# A Nanobody on a DUF2577 Domain: A Study in Interface Chemistry

The target is a DUF2577 domain-containing protein from Peptostreptococcaceae, and the binder is a nanobody, a single antibody domain that reaches its partner mainly through three loops, CDR1 to CDR3.

Target sequence: MKDNNPMLELAALIEGLIKDAKEEEVFLGEVKSGYPNLKIKFKDIILEKENLLISSLVKDRLDKKPMYKNDYKYEIKTGDTVVMLARGDKFVIIDKVVSI

Starting design: EVQLLESGGGLVQAGDSLRLSCAASGRTLSILAMGWFRQAPGKEREFVAAIYAYSRSTYYADSVKGRFTISRDNAKNTVYLQMNSLKPEDTAIYYCAASSKGPLSRAPRPSFYDYWGQGTQVTVSS

Structure prediction before any mutation:
């Protein structure tokens, strides 16, 4: 039986990527255009689809049909902050972060 | 605006090593990739190597693979080209270049680069 806990899968991905990368390769970006037409401001650069990857867990949450009657939907939208890892010539979006 | 300054060129003998440096200044936060090109007399400017600013991803021309290594010093905003086992065919003016574009697969194209240095001469004698 597959493990269906997406937070555990995401945490394992993040830990593995961090161990393989130096700390200067973990970055925050500001969402300027939301999913699915993502544009992320990062330093003086606007990152677009050709520069971006997204974890499969986050993509599944973004594409998930509503299963709940209370209307909550995971979104990445303008004004959000995302955590990214630099890999190859791409930035991998790991998740959004929010203020407490 | 980004300014690039190459250094480390010179005259060496075949088989020697040489390390080129390229220091970036100005709006360096706009740089996504840096690379090296070279131009021998009477020839077109030729791609040598490129490196992505935010990972260790690199790309090399086939003619230099295994002999040249591109690297980056995070603290100094500087990119290096370590050139080993130099041949007379490596004689050229070497130019540093920087880009705010992706993807790195376009790095061999001169039009990929927004900023260029003035060049440093490398001469390899027999």
């Amino acid at each position: 039986m597959k493990d269906n806990n997406p937070m555990l899968e995401l945490a394992a991905l993040i830990e593995g990527l961090i161990k393989d990368a130096k700390e200067e390769e973990v970055f925050l970006g500001e969402v300027k255009s939301g999913y699915p037409n993502l544009k992320i401001k990062f330093k003086d650069i606007i990152l677009e689809k050709e520069n971006l990857l997204i974890s499969s867990l986050v993509k599944d949450r973004l594409d998930k049909k509503p299963m709940y009657k209370n209307d909550y939907k995971y979104e990445i939208k303008t004004g959000d902050t995302v955590v990214m890892l630099a890999r190859g010539d791409k930035f991998v979006i790991i998740d959004k972060v929010v203020s407490i | 605006e980004v300014q690039l300054l190459e250094s480390g060129g010179g005259l060496v003998q075949a088989g020697d090593s040489l390390r080129l440096s390229c220091a970036a200044s100005g709006r360096t936060l706009s740089i996504l990739a840096m690379g090296w090109f070279r131009q021998a007399p009477g020839k077109e400017r030729e791609f040598v190597a490129a490196i992505y600013a935010y990972s260790r991803s690199t790309y090399y021309a086939d003619s230099v693979k295994g002999r040249f290594t591109i690297s980056r010093d995070n603290a100094k905003n500087t990119v290096y080209l370590q050139m080993n086992s130099l041949k007379p065919e490596d004689t050229a003016i070497y130019y540093c270049a920087a880009s705010s574009k992706g993807p790195l697969s376009r790095a061999p194209r001169p039009s990929f680069y927004d900023y260029w240095g003035q060049g440093t001469q490398v001469t390899v004698s027999s």

Residues are numbered sequentially along each chain. Every structure and every verdict on binding below is computed; nothing here has been measured.

In its modelled pose, the starting design lays all three loops on the target. In CDR1, the binder's R27 forms a salt bridge with the target's D44, L29 packs against K43 and D44, and L32 covers I45. CDR2 supplies the centre. Y52 rests on D89 and F91, Y54 fills a pocket lined by F27, F42, K43 and F91, S55 and S57 sit close to G88, and R56 pairs with E25. From CDR3, P103 meets E50 and L104 meets D89. The surface is thus mixed, with greasy and aromatic patches bordered by acidic residues.

## 1. R56Q

When R56Q is introduced in CDR2, the complex with the target is predicted to be weaker, so the starting design remains the best design so far. R56 forms a salt bridge with the target's E25, whereas Q56 has no reliably modelled position. Glutamine is polar but uncharged and cannot replace that salt bridge, which probably accounts for the loss.

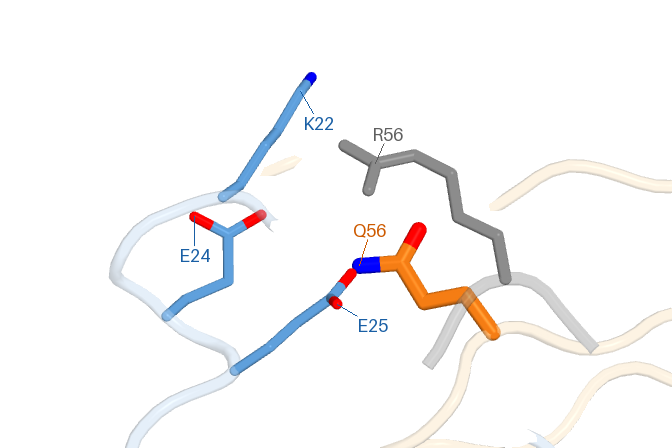
Close-up of R56Q laid onto the earlier design's pose, with the old side chain gray, the new one orange, and the target's K22, E24 and E25 blue. The close-ups each come from a single predicted structure, whose polar contacts are dashed; some don't hold up in repeat predictions, and the text doesn't count them.

## 2. Y52R/L104K

For the Y52R/L104K variant, with one edit in CDR2 and one in CDR3, the interface with the target is predicted to bind worse, and neither edit is kept. Y52 packs on the target's D89 and F91; L104 packs on D89 and also bonds to it through its backbone. The model places neither replacement with confidence. Exchanging an aromatic and a greasy side chain for two charged ones likely costs packing, though the pair cannot be separated.

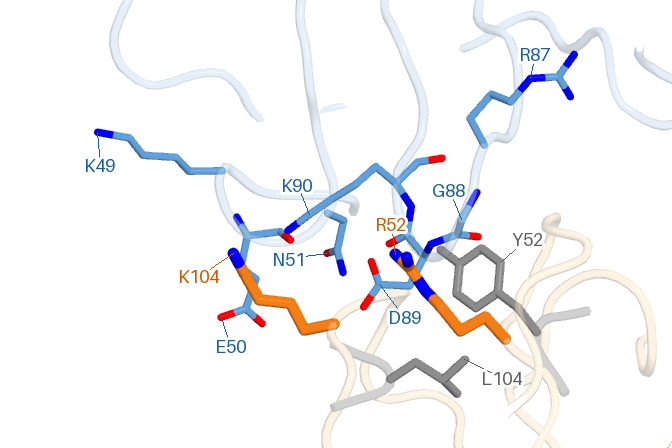
Close-up of Y52R/L104K laid onto the earlier design's pose, near the target's E50, N51, G88 and D89.

## 3. L29D/S57T

With L29D in CDR1 and S57T in CDR2, the binder likely ranks above the best design so far, by prediction, and both edits are carried forward. D29 still packs on the target's K43 and D44, but now holds a negative charge close to the like charge of D44. T57 keeps the packing on G88 and adds a side-chain hydrogen bond to that residue's backbone. The new bond makes T57 the more natural source of the gain, but this is an inference, since the edits arrive together.

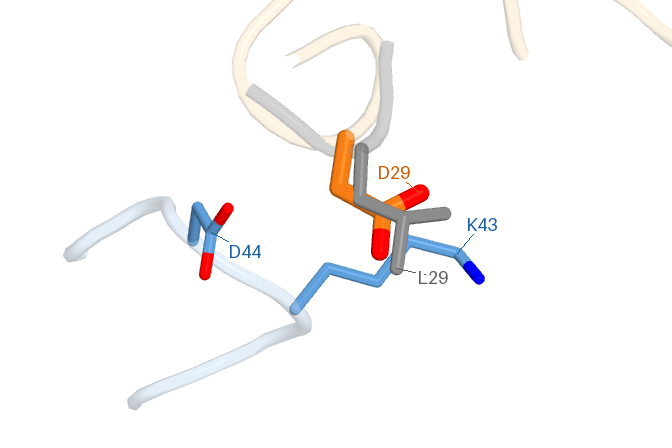
Close-up of L29D beside the target's K43 and D44.

## 4. I31L/S55Q

Against the target, the I31L/S55Q variant is expected to perform worse than the best design so far, which stands unchanged. I31, in CDR1, makes only slight contact with the target's I45. S55, in CDR2, does more: it packs on A86, R87 and G88, and its side chain bonds to the backbone of G88. Neither new residue has a trustworthy modelled position. Glutamine is considerably longer than serine and may not fit so close a contact, although I31L could also contribute.

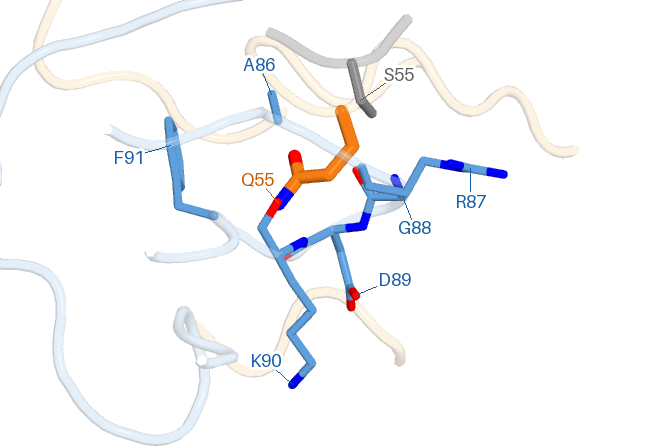
Close-up of S55Q laid onto the earlier design's pose, near the target's A86, R87 and G88.

## 5. Y52K/R56H

Engineered into the best design so far, the Y52K/R56H pair is predicted to loosen binding to the target by a large margin, and it is dropped. Both edits fall in CDR2, where Y52 packs on the target's G88 and D89 and R56 pairs with E25. No confident placement emerges for K52 or H56. Histidine is mostly uncharged at neutral pH, so it is probably a poor stand-in for arginine beside an acid; how much Y52K adds to the damage is unknown.

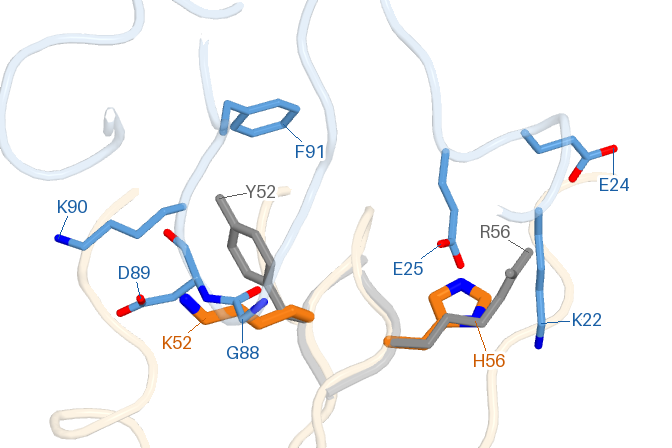
Close-up of Y52K/R56H laid onto the earlier design's pose, near the target's E24, E25, G88 and D89.

## 6. Y52N/T57R

Our calculations indicate that Y52N/T57R, again within CDR2, strongly disfavors complex formation with the target, so Y52 and T57 both stay. Y52 packs on the target's G88 and D89, while T57 packs on G88 and bonds to its backbone through its side chain. The model settles on no clear position for either replacement. Arginine is much bulkier than threonine and may crowd the contact with G88, but the smaller N52 could be equally to blame.

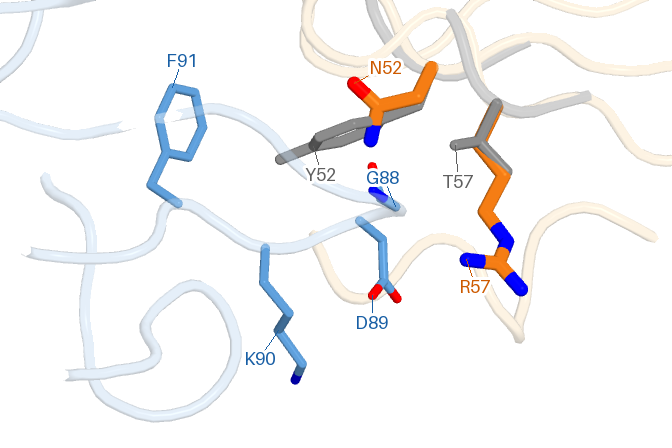
Close-up of Y52N/T57R laid onto the earlier design's pose, near the target's G88, D89, K90 and F91.

## 7. D29N

When D29N is introduced in CDR1, the complex with the target is predicted to be tighter, and N29 joins the best design so far. Both residues pack on the target's K43 and D44, but asparagine is uncharged, so the likely benefit is relief from the like charge of D44. The wider interface also shifts. The binder's R72 and R106 gain salt bridges with E23 and E50, while Y52 loses its packing on G88 and S55 its packing on A86 and R87.

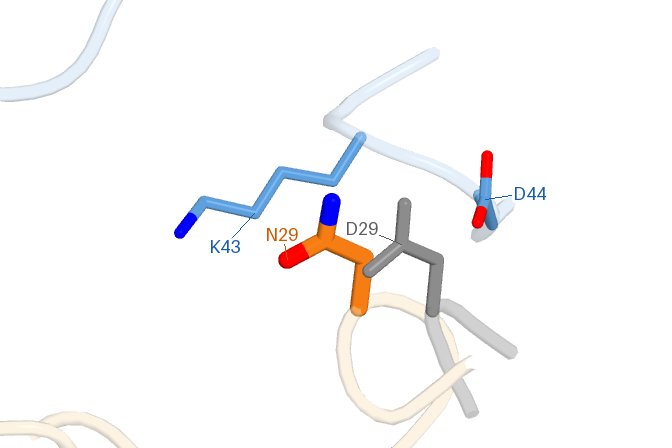
Close-up of D29N beside the target's K43 and D44.

## 8. Y54W/G102L

For the Y54W/G102L variant, the interface with the target is predicted to bind much worse, and both edits are discarded. Y54, in CDR2, packs on the target's F27, F42, K43 and F91. G102, in CDR3, only grazes E50 and N51. Neither W54 nor L102 is placed with confidence. Both edits add bulk, which may be more than these close surroundings can take, but the trial does not show which one matters.

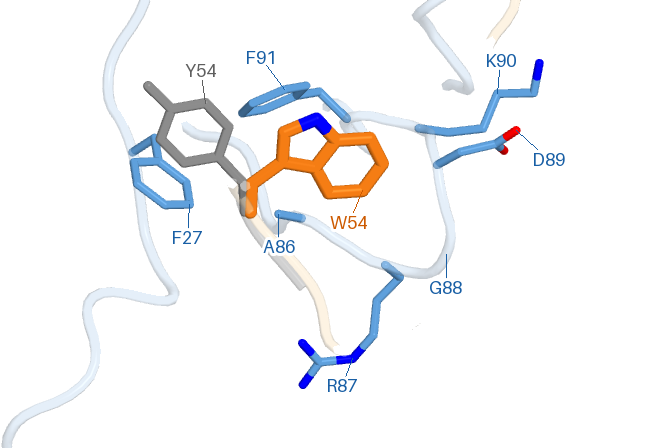
Close-up of Y54W laid onto the earlier design's pose, near the target's F27, A86, G88 and F91.

## 9. Y52I/G102L

With Y52I in CDR2 and G102L in CDR3, the binder likely ranks far below the best design so far, by prediction, and Y52 and G102 are retained. Y52 packs on the target's D89 and F91, and its side chain bonds to the backbone of D89; G102 lies lightly against E50 and N51. The model offers no dependable position for I52 or L102. Leucine at a glycine position adds a whole side chain and could disturb CDR3, yet the fault cannot be assigned to either edit.

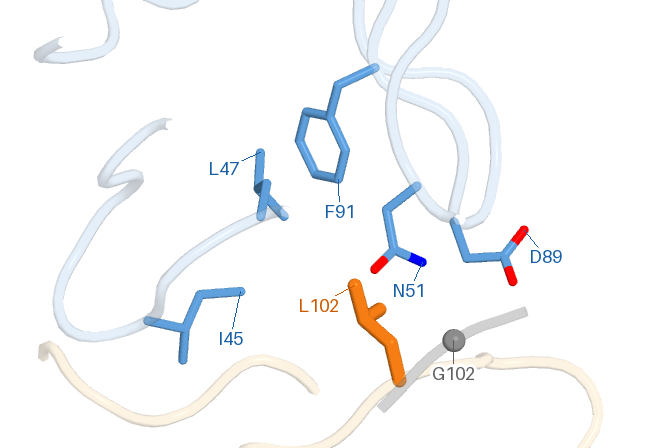
Close-up of G102L near the target's I45, L47, N51, D89 and F91.

## 10. Y52N

Against the target, the Y52N variant is expected to perform worse than the best design so far, and this time the edit stands alone. Y52's packing on the target's D89 and F91 and its bond to the backbone of D89 give way to a faint touch on G88 and D89. S55 gains packing on A86, R87 and G88, but R72 loses its salt bridge with E23. Asparagine is probably too small and polar to replace tyrosine's packing, so Y52 stays.

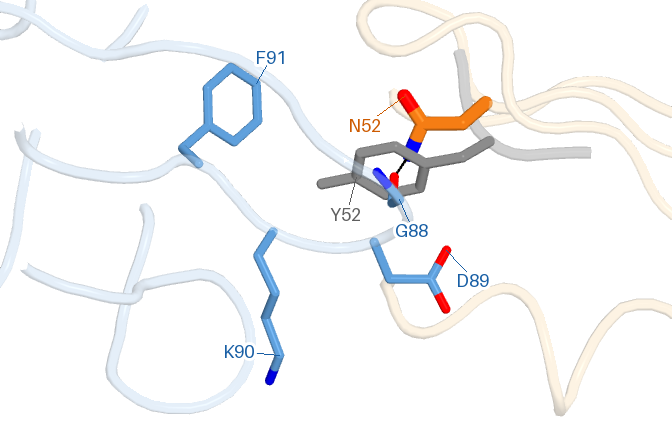
Close-up of Y52N near the target's G88, D89, K90 and F91.

## 11. Y52L/R56K

Engineered into the best design so far, the Y52L/R56K pair is predicted to tighten binding to the target, and both CDR2 edits are carried forward. L52 keeps packing on the target's D89 but gives up F91 and the hydrogen bond. R56 pairs with D20 and E23; K56 keeps only E23. Elsewhere, S30 gains packing on D44 and S55 on A86 and R87, while L104 loses its backbone bond to D89 and R106 its salt bridge with E50. With gains and losses this mixed, the contacts do not explain the improvement.

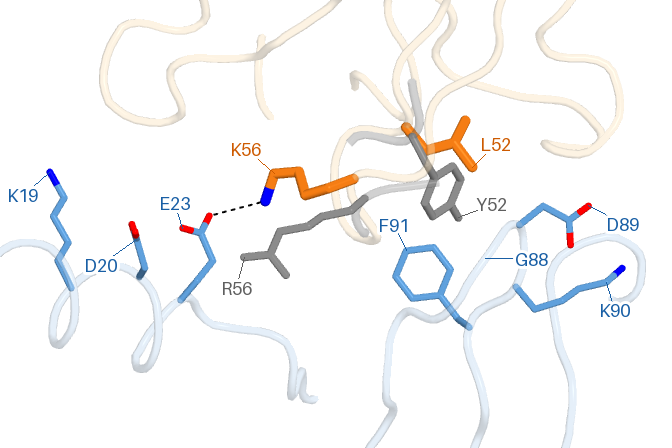
Close-up of Y52L/R56K near the target's D20, E23, D89 and F91.

## 12. N29L/A53W

Our calculations indicate that N29L/A53W favors complex formation with the target, so both edits enter the best design so far. In CDR1, L29 packs on the target's K43 and D44 as N29 does, and adds a backbone-to-backbone hydrogen bond with D44. In CDR2, neither A53 nor W53 holds a steady contact with the target. The binder's N74 loses a hydrogen bond to E23. The new bond at D44 may underlie the gain, but an indirect effect of W53 cannot be excluded.

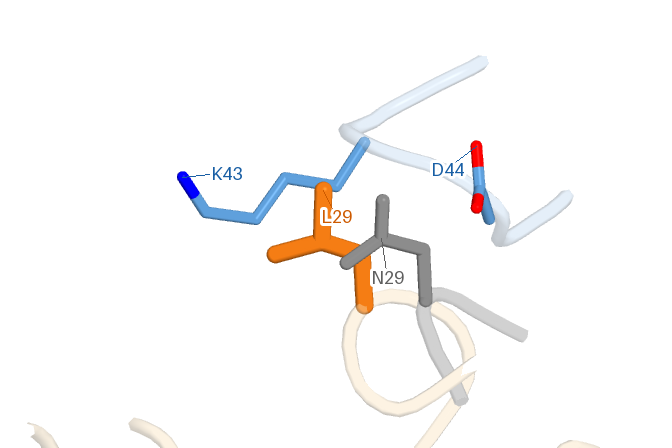
Close-up of N29L beside the target's K43 and D44.

## 13. K56Y/L104Y

When K56Y and L104Y are introduced, in CDR2 and CDR3, the complex with the target is predicted to be much weaker, and K56 and L104 remain. K56 forms a salt bridge with the target's E23. L104 packs on N51, D89 and F91 and bonds to N51 through its backbone. Neither tyrosine has a clear modelled position. Tyrosine is normally uncharged and cannot replace the salt bridge of K56, a probable part of the loss, with the share due to L104Y unresolved.

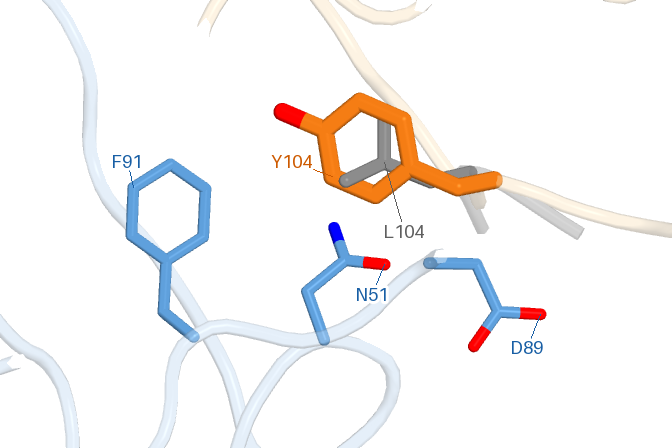
Close-up of L104Y laid onto the earlier design's pose, near the target's N51, D89 and F91.

## 14. L32F

For the L32F variant, a single edit in CDR1, the interface with the target is predicted to bind much worse, and L32 is kept. L32 packs on the target's I45 and F91, whereas F32 cannot be placed with confidence. Phenylalanine is also greasy, so loss of greasy character is not the problem; its larger ring more likely fits poorly in the space leucine fills.

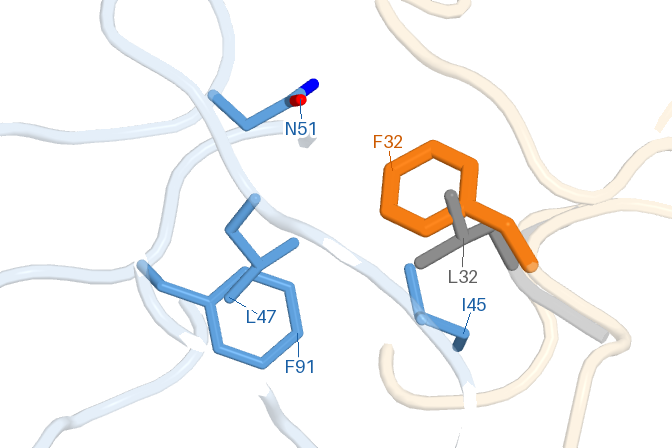
Close-up of L32F near the target's I45, L47, N51 and F91.

## 15. P103K

With P103K in CDR3, the binder likely ranks alongside the best design so far, by prediction, and the edit is not carried forward. P103 and K103 both pack on the target's E50, and S105 picks up packing on D89. Lysine's positive charge might be expected to help beside an acid, but no salt bridge appears, which fits the flat result.

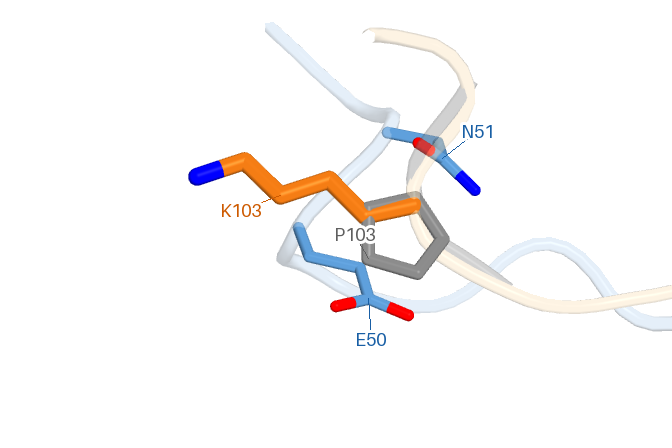
Close-up of P103K near the target's E50 and N51.

## 16. L29V/G102A

Against the target, the L29V/G102A variant is expected to perform far worse than the best design so far, which is left as it was. In CDR1, V29 makes only slight contact with the target's K43, D44 and I45, and the backbone bond with D44 disappears. In CDR3, A102 loses the backbone bond that G102 makes to N51. Valine is shorter than leucine and probably reaches the target less well, but the two losses cannot be weighed separately.

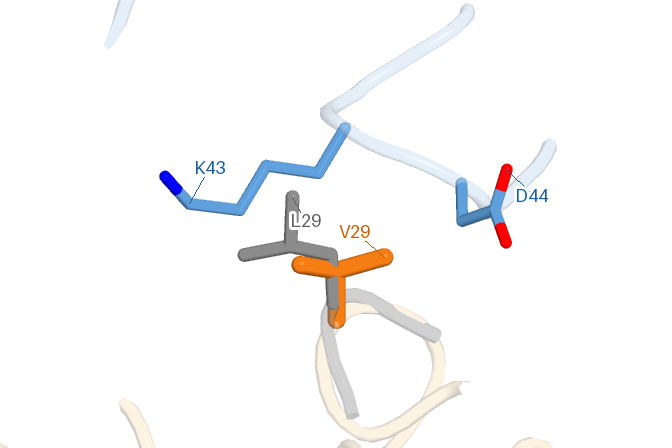
Close-up of L29V beside the target's K43 and D44.

## The Final Design and Its Lessons

The overall best is the design reached with N29L/A53W, predicted to bind far better than the start. It differs from the start by Y52L, A53W, R56K and S57T, with position 29 back at leucine after passing through aspartate and asparagine.

Final design: EVQLLESGGGLVQAGDSLRLSCAASGRTLSILAMGWFRQAPGKEREFVAAILWYSKTTYYADSVKGRFTISRDNAKNTVYLQMNSLKPEDTAIYYCAASSKGPLSRAPRPSFYDYWGQGTQVTVSS

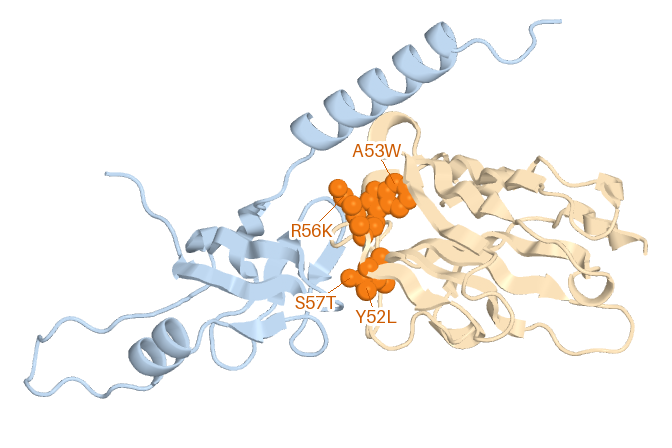
The whole final complex, with the target pale blue, the binder pale orange, and the side chains that differ from the start shown as orange spheres.

The predictions favor a binder that answers this target's mixed surface patch by patch. Around the target's I45 and F91, they favor leucine at position 32; phenylalanine, tested alone, fares much worse. Y54 covers F27, F42, K43 and F91 throughout, and its one replacement, tryptophan, fails alongside G102L.

Near the target's acidic E23 and E25, position 56 wants a positive charge. Arginine and lysine both serve, while glutamine fails alone and histidine and tyrosine fail in pairs. Next to D44, position 29 is best left uncharged, as D29N shows, and leucine is the choice in the final design. Valine there fails, though only together with G102A.

Beside G88, small side chains that can hydrogen-bond suit positions 55 and 57: serine at the first, threonine at the second. Larger replacements lose, always in company. Position 52 accepts leucine in a winning pair, while asparagine loses even alone, and arginine, lysine and isoleucine lose in pairs. In CDR3, glycine at 102 and leucine at 104 look worth keeping, as every pair that changes either one loses. Position 103 is more forgiving.

What to avoid, then, is removing the positive charge at 56, placing a negative one beside D44, or adding bulk where the fit is already close.